Biochemist: The target is a siderophore-interacting protein C-terminal domain-containing protein from Microbacteriaceae, possibly just one domain of it: MFLDTREPALQPSATRILFAGDASSIDGIQTMLEVLPICARGQVFIEVDDASQMFPLETPGRVSVAWLDRSRRSGRPGTGEGCAPGMALERAVRAWLGEFFVDREALVDSDYVFWIGGEAGLAYDLRHDLAELFQAPTSTV

The starting design is a 94-residue minibinder: NNNDKYLTILPKDVKKRKLSPEAQAAKREIQAEYDRLIAAGKSESEVLKGLKDIAFKYIAKIPNDGSEDSDILFLQILQVFADFVRPTLAYFAQ

Backbone model:
């Protein structure tokens, strides 16, 4: 084990997480990671402008970290534009959810803890979609 | 609308349970510490650390027995803590 919380927590059942955000989220994500049990697992996505914002983020050993470097990513296909703020984050989270959950019911009924930050409008769009999905509107018809 | 800068989602089973007395105590202590640190003009990092230290104190008391009740209590304390991470980040982003 190369990562441990500074005061090892009790060993509850494996906690499953997806924590995602941008540079403004790093302090919050880091602080939440510090209270996780050693057996926690899941994924962290942190969108950054470039590699200078990356650093060795400490996590439980089964939690993966992906730094989403906008400077090395393209924008919309066929536009020639660069990767806009929030674009890499949104793409990564949506792809990850589709990989790990076969359908909406599997996602909504999962035992995952989600924390999604990010300042860009595309991150807002992602959070809006997820919030609606998990709190599906009451049928009015 | 929660002004949508941050979203926290917990498993359904955790959300449906009433907070245990231990999680309610953690919530009260974290709220009091948040108010104190904000009033004292502390930095974002200092606020987050102070709240984390309280959450960790309560987590350390959870029985290490693998039971569903212990797992739910942990997630309730994590929920309480995460509910203050969000307003902390929003406060300092203004």
């Amino acid at each position: 084990m190369f990562l441990d919380t500074r005061e090892p927590a009790l060993q509850p059942s494996a906690t499953r997480i997806l924590f995602a955000g941008d540079a403004s989220s790093i302090d919050g994500i880091q602080t939440m990671l510090e209270v996780l049990p050693i057996c926690a697992r899941g994924q962290v996505f942190i969108e950054v402008d470039d590699a200078s914002q990356m650093f060795p983020l400490e996590t439980p050993g089964r939690v993966s970290v992906a730094w989403l470097d906008r400077s090395r990513r393209s924008g919309r296909p066929g536009t020639g534009e660069g990767c806009a703020p929030g674009m890499a984050l949104e793409r990564a989270v949506r792809a990850w959810l589709g990989e790990f959950f076969v359908d909406r019911e599997a996602l909504v009924d999962s035992d995952y803890v989600f924390w999604i930050g990010g300042e860009a409008g595309l991150a807002y769009d992602l959070r809006h979609d997820l919030a609606e999905l998990f709190q599906a509107p009451t049928s009015t018809v | 609308n929660n002004n949508d800068k941050y979203l926290t989602i917990l498993p359904k089973d955790v959300k449906k349970r009433k907070l245990s007395p231990e999680a309610q105590a953690a919530k009260r202590e974290i709220q009091a510490e948040y108010d104190r640190l904000i009033a004292a003009g502390k930095s974002e990092s200092e606020v987050l650390k102070g709240l984390k230290d309280i959450a960790f104190k309560y987590i350390a008391k959870i029985p290490n027995d693998g039971s569903e009740d212990s797992d739910i209590l942990f997630l309730q304390i994590l929920q309480v803590f995460a509910d203050f991470v969000r307003p902390t980040l929003a406060y300092f982003a203004q």

Where do they meet?

Structural biologist: A short binder strand pairs with the target's backbone at F114 and I116. The binder's third and fourth helices cover a helical patch around target T31, M32 and V35, flanked by the acidic D27 and E34. However plausible they sound, all these structures and binding effects are computed rather than measured.

Biochemist: Take the start as our reference, to be replaced whenever a step improves on it. Does L75I/A93Y give the binder better affinity?

Structural biologist: No, poorer predicted affinity, so the start stays. In the fourth helix, I75 rests against target V113, which leucine only grazed, while binder P11 replaces L10 against that same valine. A93 skimmed target E119, and Y93 finds no lasting partner. Neither mutation can be blamed separately.

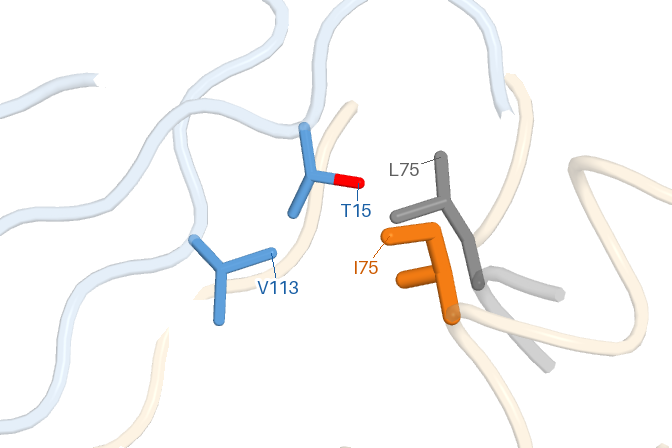
L75I near target T15 and V113, with the old side chain gray, the new one orange and target residues blue. These views use one predicted model apiece and draw its polar contacts as dashes; the discussion ignores those that don't recur across predictions.

Biochemist: Is the F56L variant a stronger or weaker binder than the reference?

Structural biologist: Stronger in the prediction, and it becomes the reference. Both side chains lean on target V35 from the third helix, and binder D4 loses its packing on target Y124. The smaller leucine may fit more comfortably, but the contacts don't explain the gain.

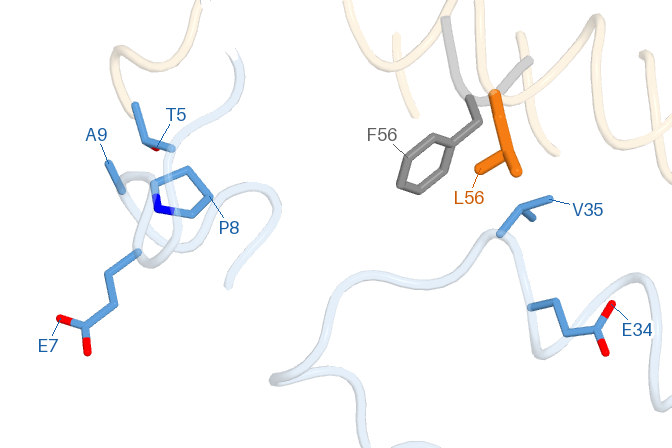
F56L with target E34, V35 and nearby residues.

Biochemist: If K5E/L48V went in, would the complex be more or less stable?

Structural biologist: Much less stable, as modelled. In the opening loop, E5 gains a salt bridge to target R127 and a backbone hydrogen bond with target G118. In the third helix, however, the shorter V48 no longer reaches target D27, and binder K52 stops packing against target T31 and E34. Those losses may outweigh the new bonds.

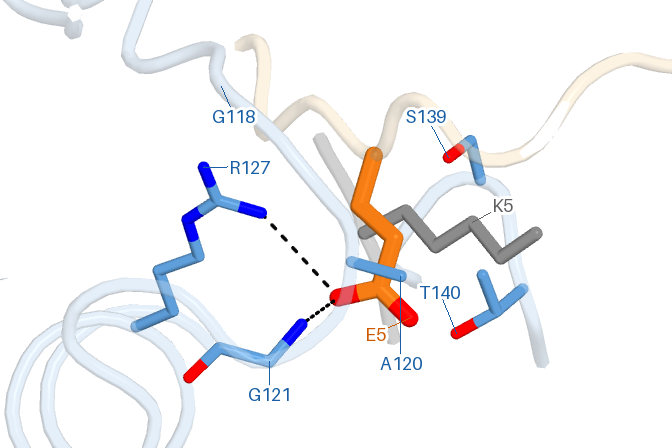
K5E with target G118, A120, R127 and T140.

Biochemist: Does D71M/F74V improve affinity?

Structural biologist: No, computed affinity is far poorer. In the fourth helix, M71 settles on target P12, where aspartate only brushed target Q11. But F74 spanned target T15, L36 and P37, and valine reaches only P37. Losing the broad ring is the likelier cause.

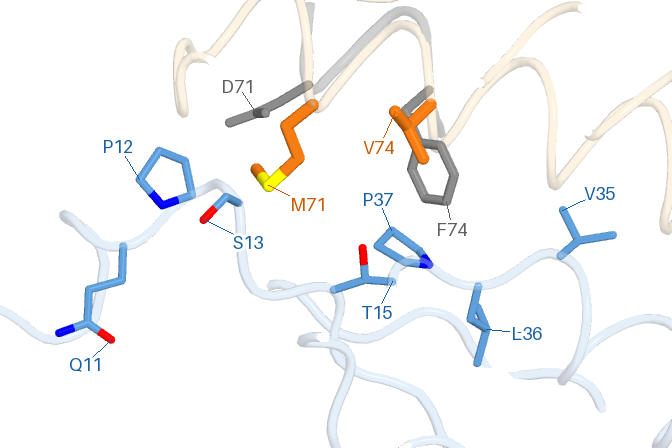
D71M/F74V with target P12, T15, L36 and P37.

Biochemist: Is K52E/N64H stronger or weaker?

Structural biologist: Far weaker, by prediction. Binder K52, in the third helix, formed a salt bridge with target E34, which glutamate would tend to repel. The binder shifts, leaving E52 faintly touching target W115 and bringing the previously free loop position 64 onto target V35. Charge reversal plausibly drives this, though it isn't isolated.

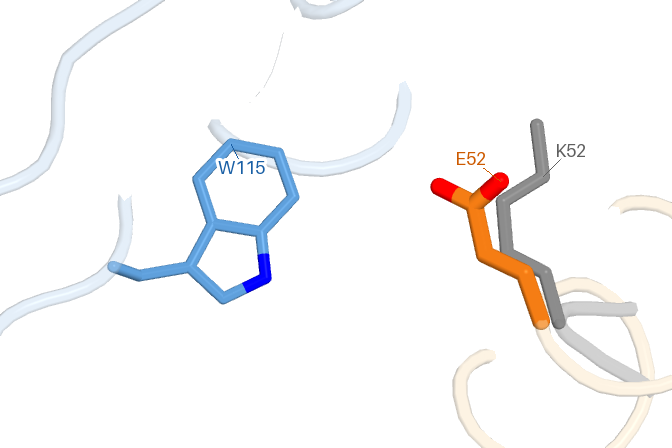
K52E near target W115, with the old binder laid onto the new pose.

Biochemist: Would K15N/F74I make the complex more or less stable?

Structural biologist: The modelled complex is much less stable. In the first helix, N15 gives up lysine's glancing contact with target F134. I74, like valine, holds target P37 but loses T15 and L36, again suggesting that a branched aliphatic side chain cannot replace the ring.

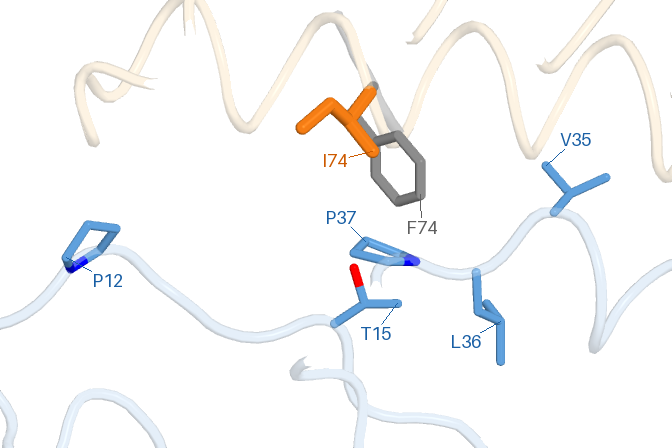
F74I with target T15, L36 and P37.

Biochemist: Does K15R/F81L give better affinity than the reference has?

Structural biologist: Yes, better predicted affinity, and both mutations carry forward. The longer R15 lies against target F134 and hydrogen-bonds to the backbone of target V108. In the fourth helix, L81 keeps target T31 and V35 but releases M32, while binder I59 and L78 pick up target V35 and V113, respectively. Arginine's reach, easier helix seating or both could be responsible.

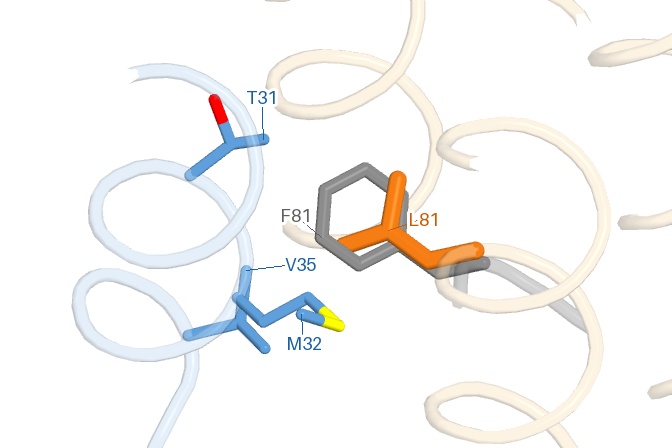
F81L with target T31, M32 and V35.

Biochemist: Is N64D/A82M a stronger or weaker binder?

Structural biologist: Neither, it is predicted to be about on par, so the reference stands. M82 extends from the fourth helix onto target M32, V113 and W115, a surface alanine hardly reached, but binder T8 comes off W115, perhaps offsetting that. D64 loses asparagine's faint contact with target P8 and A9.

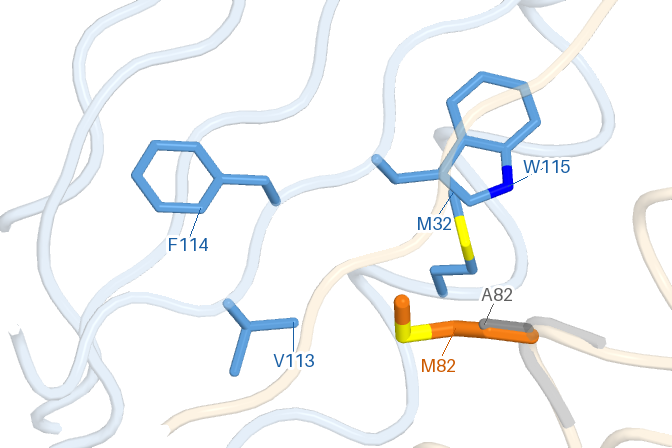
A82M with target M32, V113 and W115.

Biochemist: With N64D alone, would the complex be more or less stable?

Structural biologist: About equally stable, as computed. The same marginal loop contacts disappear, so they seem to matter little. This also suggests that A82M had no large benefit hidden by its partner.

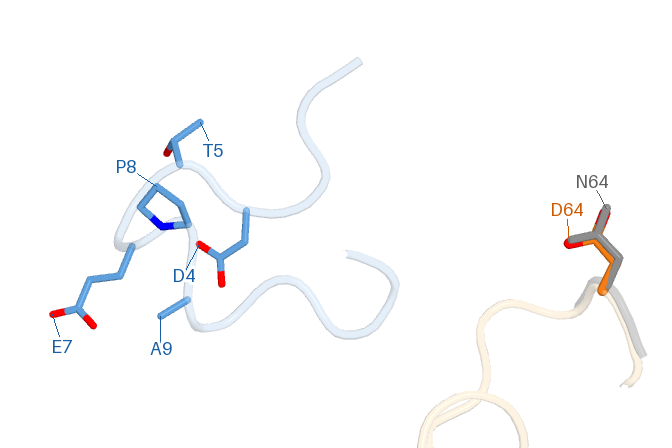
N64D with target E7, P8 and A9.

Biochemist: Does L7F/F74Y improve affinity?

Structural biologist: No, expected affinity is about equal. On the binder strand, F7 keeps the backbone bond to target I116 and adds contact with R127 and F134. Y74 retains target P37, trades T15 and L36 for P12, and hydrogen-bonds to the backbone of target V35. That fits a preference for an aromatic ring at binder position 74.

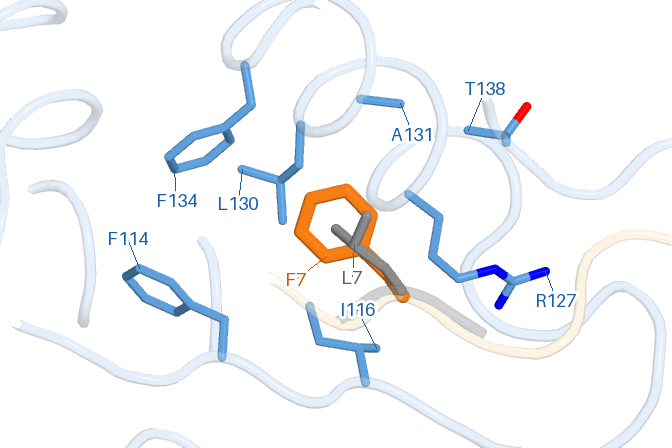
L7F with target I116, R127, L130, A131 and F134.

Biochemist: Is L48Y/L81E stronger or weaker?

Structural biologist: Far weaker in the prediction, with no reliable placement of the binder to read new contacts from. L48 lay against target D27, and L81 against target T31 and V35. Burying glutamate on that largely nonpolar patch is probably costly, though the bulky tyrosine may contribute.

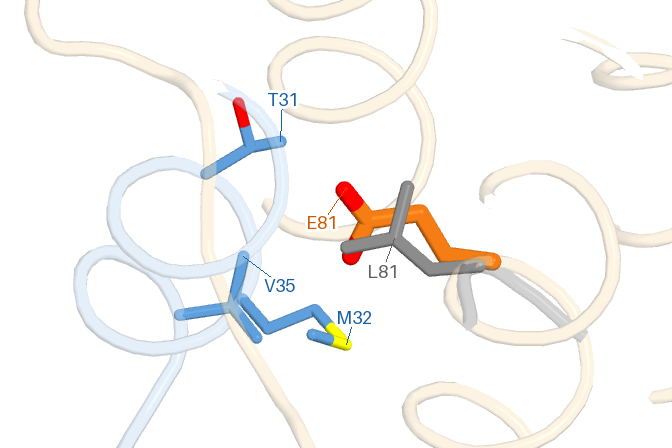
L81E near target T31, M32 and V35, with the variant laid onto the earlier design's pose.

Biochemist: Would L7M/K61E make the complex more or less stable?

Structural biologist: About equally stable, as modelled. Flexible, nonpolar M7 preserves the strand pairing and contact with target L130 and A131, while its packing moves from target I116 to R127. Binder position 61, in the third helix, has no lasting partner with either charge.

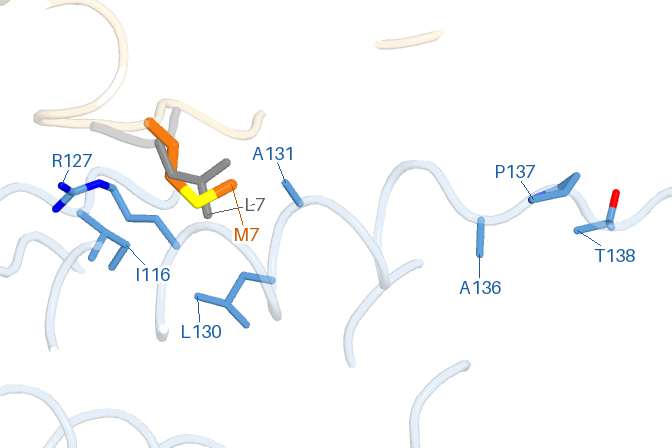
L7M with target I116, R127, L130 and A131.

Biochemist: Does E44N give better affinity?

Structural biologist: No, about equal predicted affinity. In the third helix, asparagine replaces a like-charge approach to target D27 with a hydrogen bond, while binder L7 loses its packing on target I116. The local chemistry looks better, but brings no net gain.

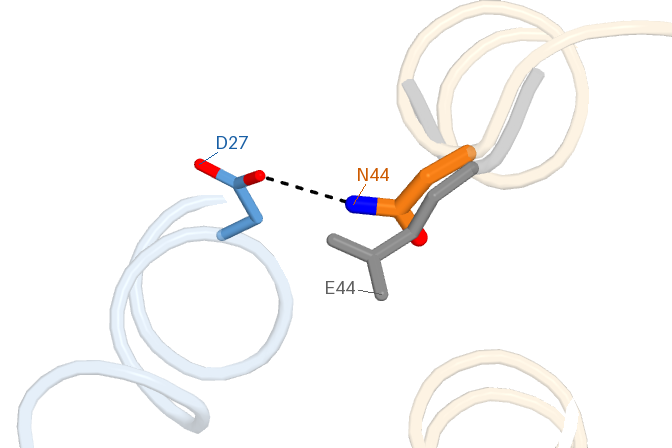
E44N with target D27.

Biochemist: Is Y6W/I62S stronger or weaker than the reference?

Structural biologist: Neither, computed binding is about level. Just before the binder strand, W6 covers target W115 and G117 as tyrosine did and also reaches S25, while binder K5 leaves target A120. Binder loop position 62 has no steady contact either way.

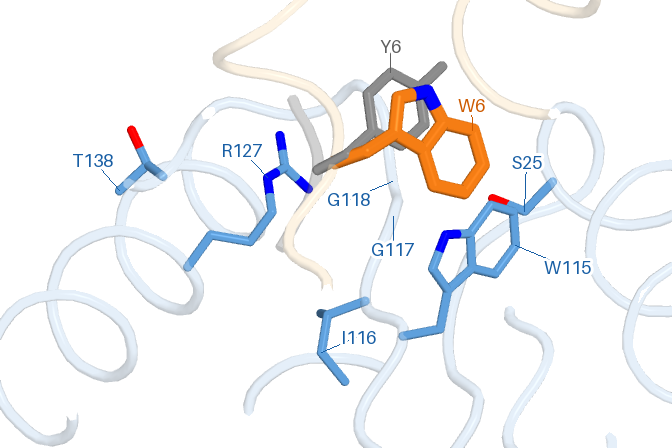
Y6W with target S25, W115 and G117.

Biochemist: If K5M/L7R went in, would the complex be more or less stable?

Structural biologist: About equally stable, by prediction. M5 loses packing on target A120 and the backbone bond to target R127. R7 gives up both the pairing with target I116 and leucine's nonpolar packing. Binder L48 and L78 gain target T31 and L36, respectively, but the contacts don't readily explain such tolerance.

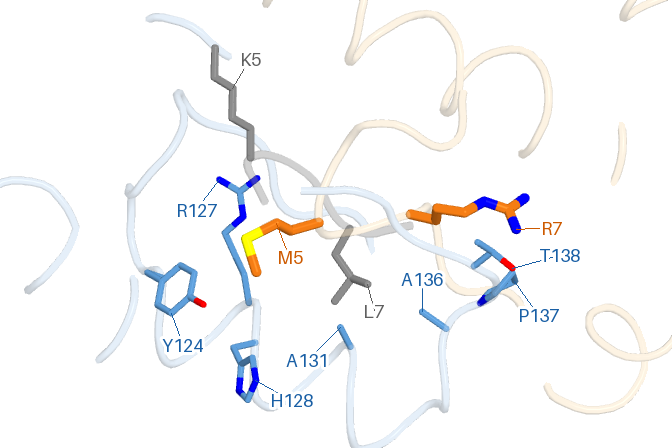
K5M/L7R with target R127, H128, A131 and P137.

Biochemist: Does G66F/A82I improve affinity?

Structural biologist: No, modelled affinity is about equal. F66 only grazes target A9 from a loop where glycine had no partner. I82 sits more fully against target M32 than alanine did, but binder T8 again leaves target W115. Extra bulk at position 82 still shows no benefit.

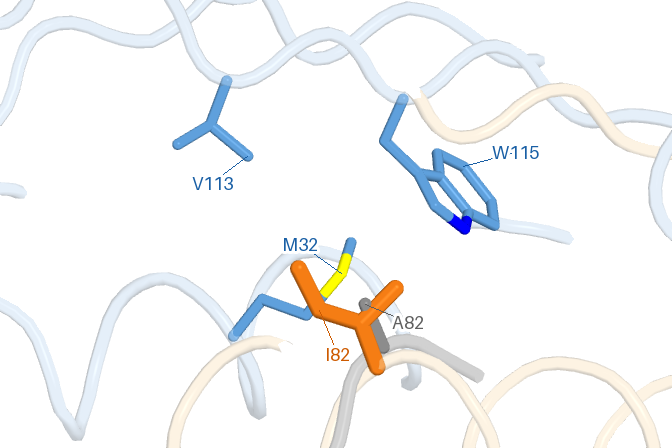
A82I with target M32, V113 and W115.

Biochemist: Is L10M/R86S a stronger or weaker binder?

Structural biologist: Stronger, as predicted, and it becomes the reference. Just past the binder strand, M10 rests on target V113 as leucine did. In the fourth helix, S86 hydrogen-bonds to target W115, which arginine only skimmed, although binder K5, L7 and T8 each lose some packing. The new bond is a plausible cause, but methionine may share the credit.

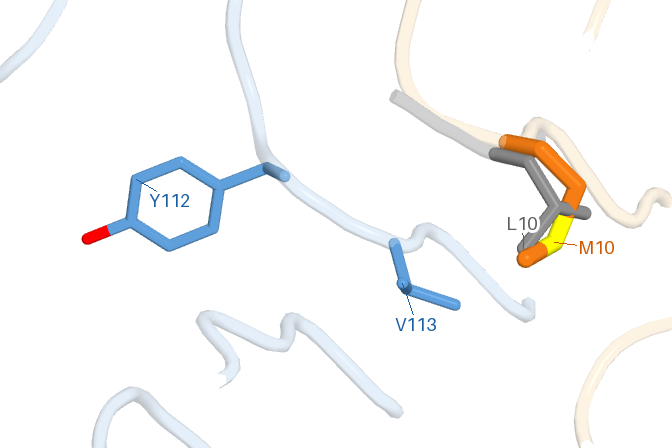
L10M with target Y112 and V113.

Biochemist: Which design ranks highest overall?

Structural biologist: The one carrying L10M/K15R/F56L/F81L/R86S, predicted to bind far better than the start, with a confidently modelled interface: NNNDKYLTIMPKDVRKRKLSPEAQAAKREIQAEYDRLIAAGKSESEVLKGLKDIALKYIAKIPNDGSEDSDILFLQILQVLADFVSPTLAYFAQ

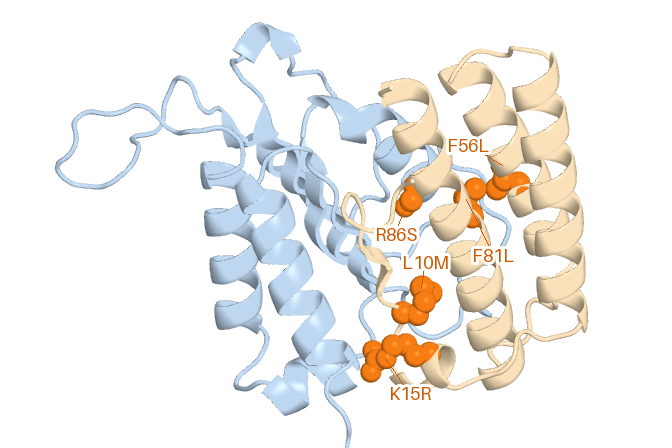
The whole final complex, with the target pale blue, the binder pale orange and side chains that differ from the start as orange spheres.

Biochemist: So what does this target want from a binder?

Structural biologist: The predictions favor a strand paired with target F114 and I116, alongside helices presenting nonpolar side chains. On the binder, they favor leucines at 56 and 81 against target V35, leucine at 48 near target T31, an aromatic ring at 74 over target P37, and lysine at 52 opposite target E34. The best design also has arginine at 15 reaching target V108, methionine at 10 on target V113, and serine at 86 bonding to target W115. Of these preferences, only leucine at 56 rests on a single mutation.

Binder position 7 appears tolerant, and added bulk at 6 or 82 brings no evident reward. The predictions argue against valine or isoleucine at 74, acidic residues at 52 or 81, and possibly a shorter or bulkier side chain at 48.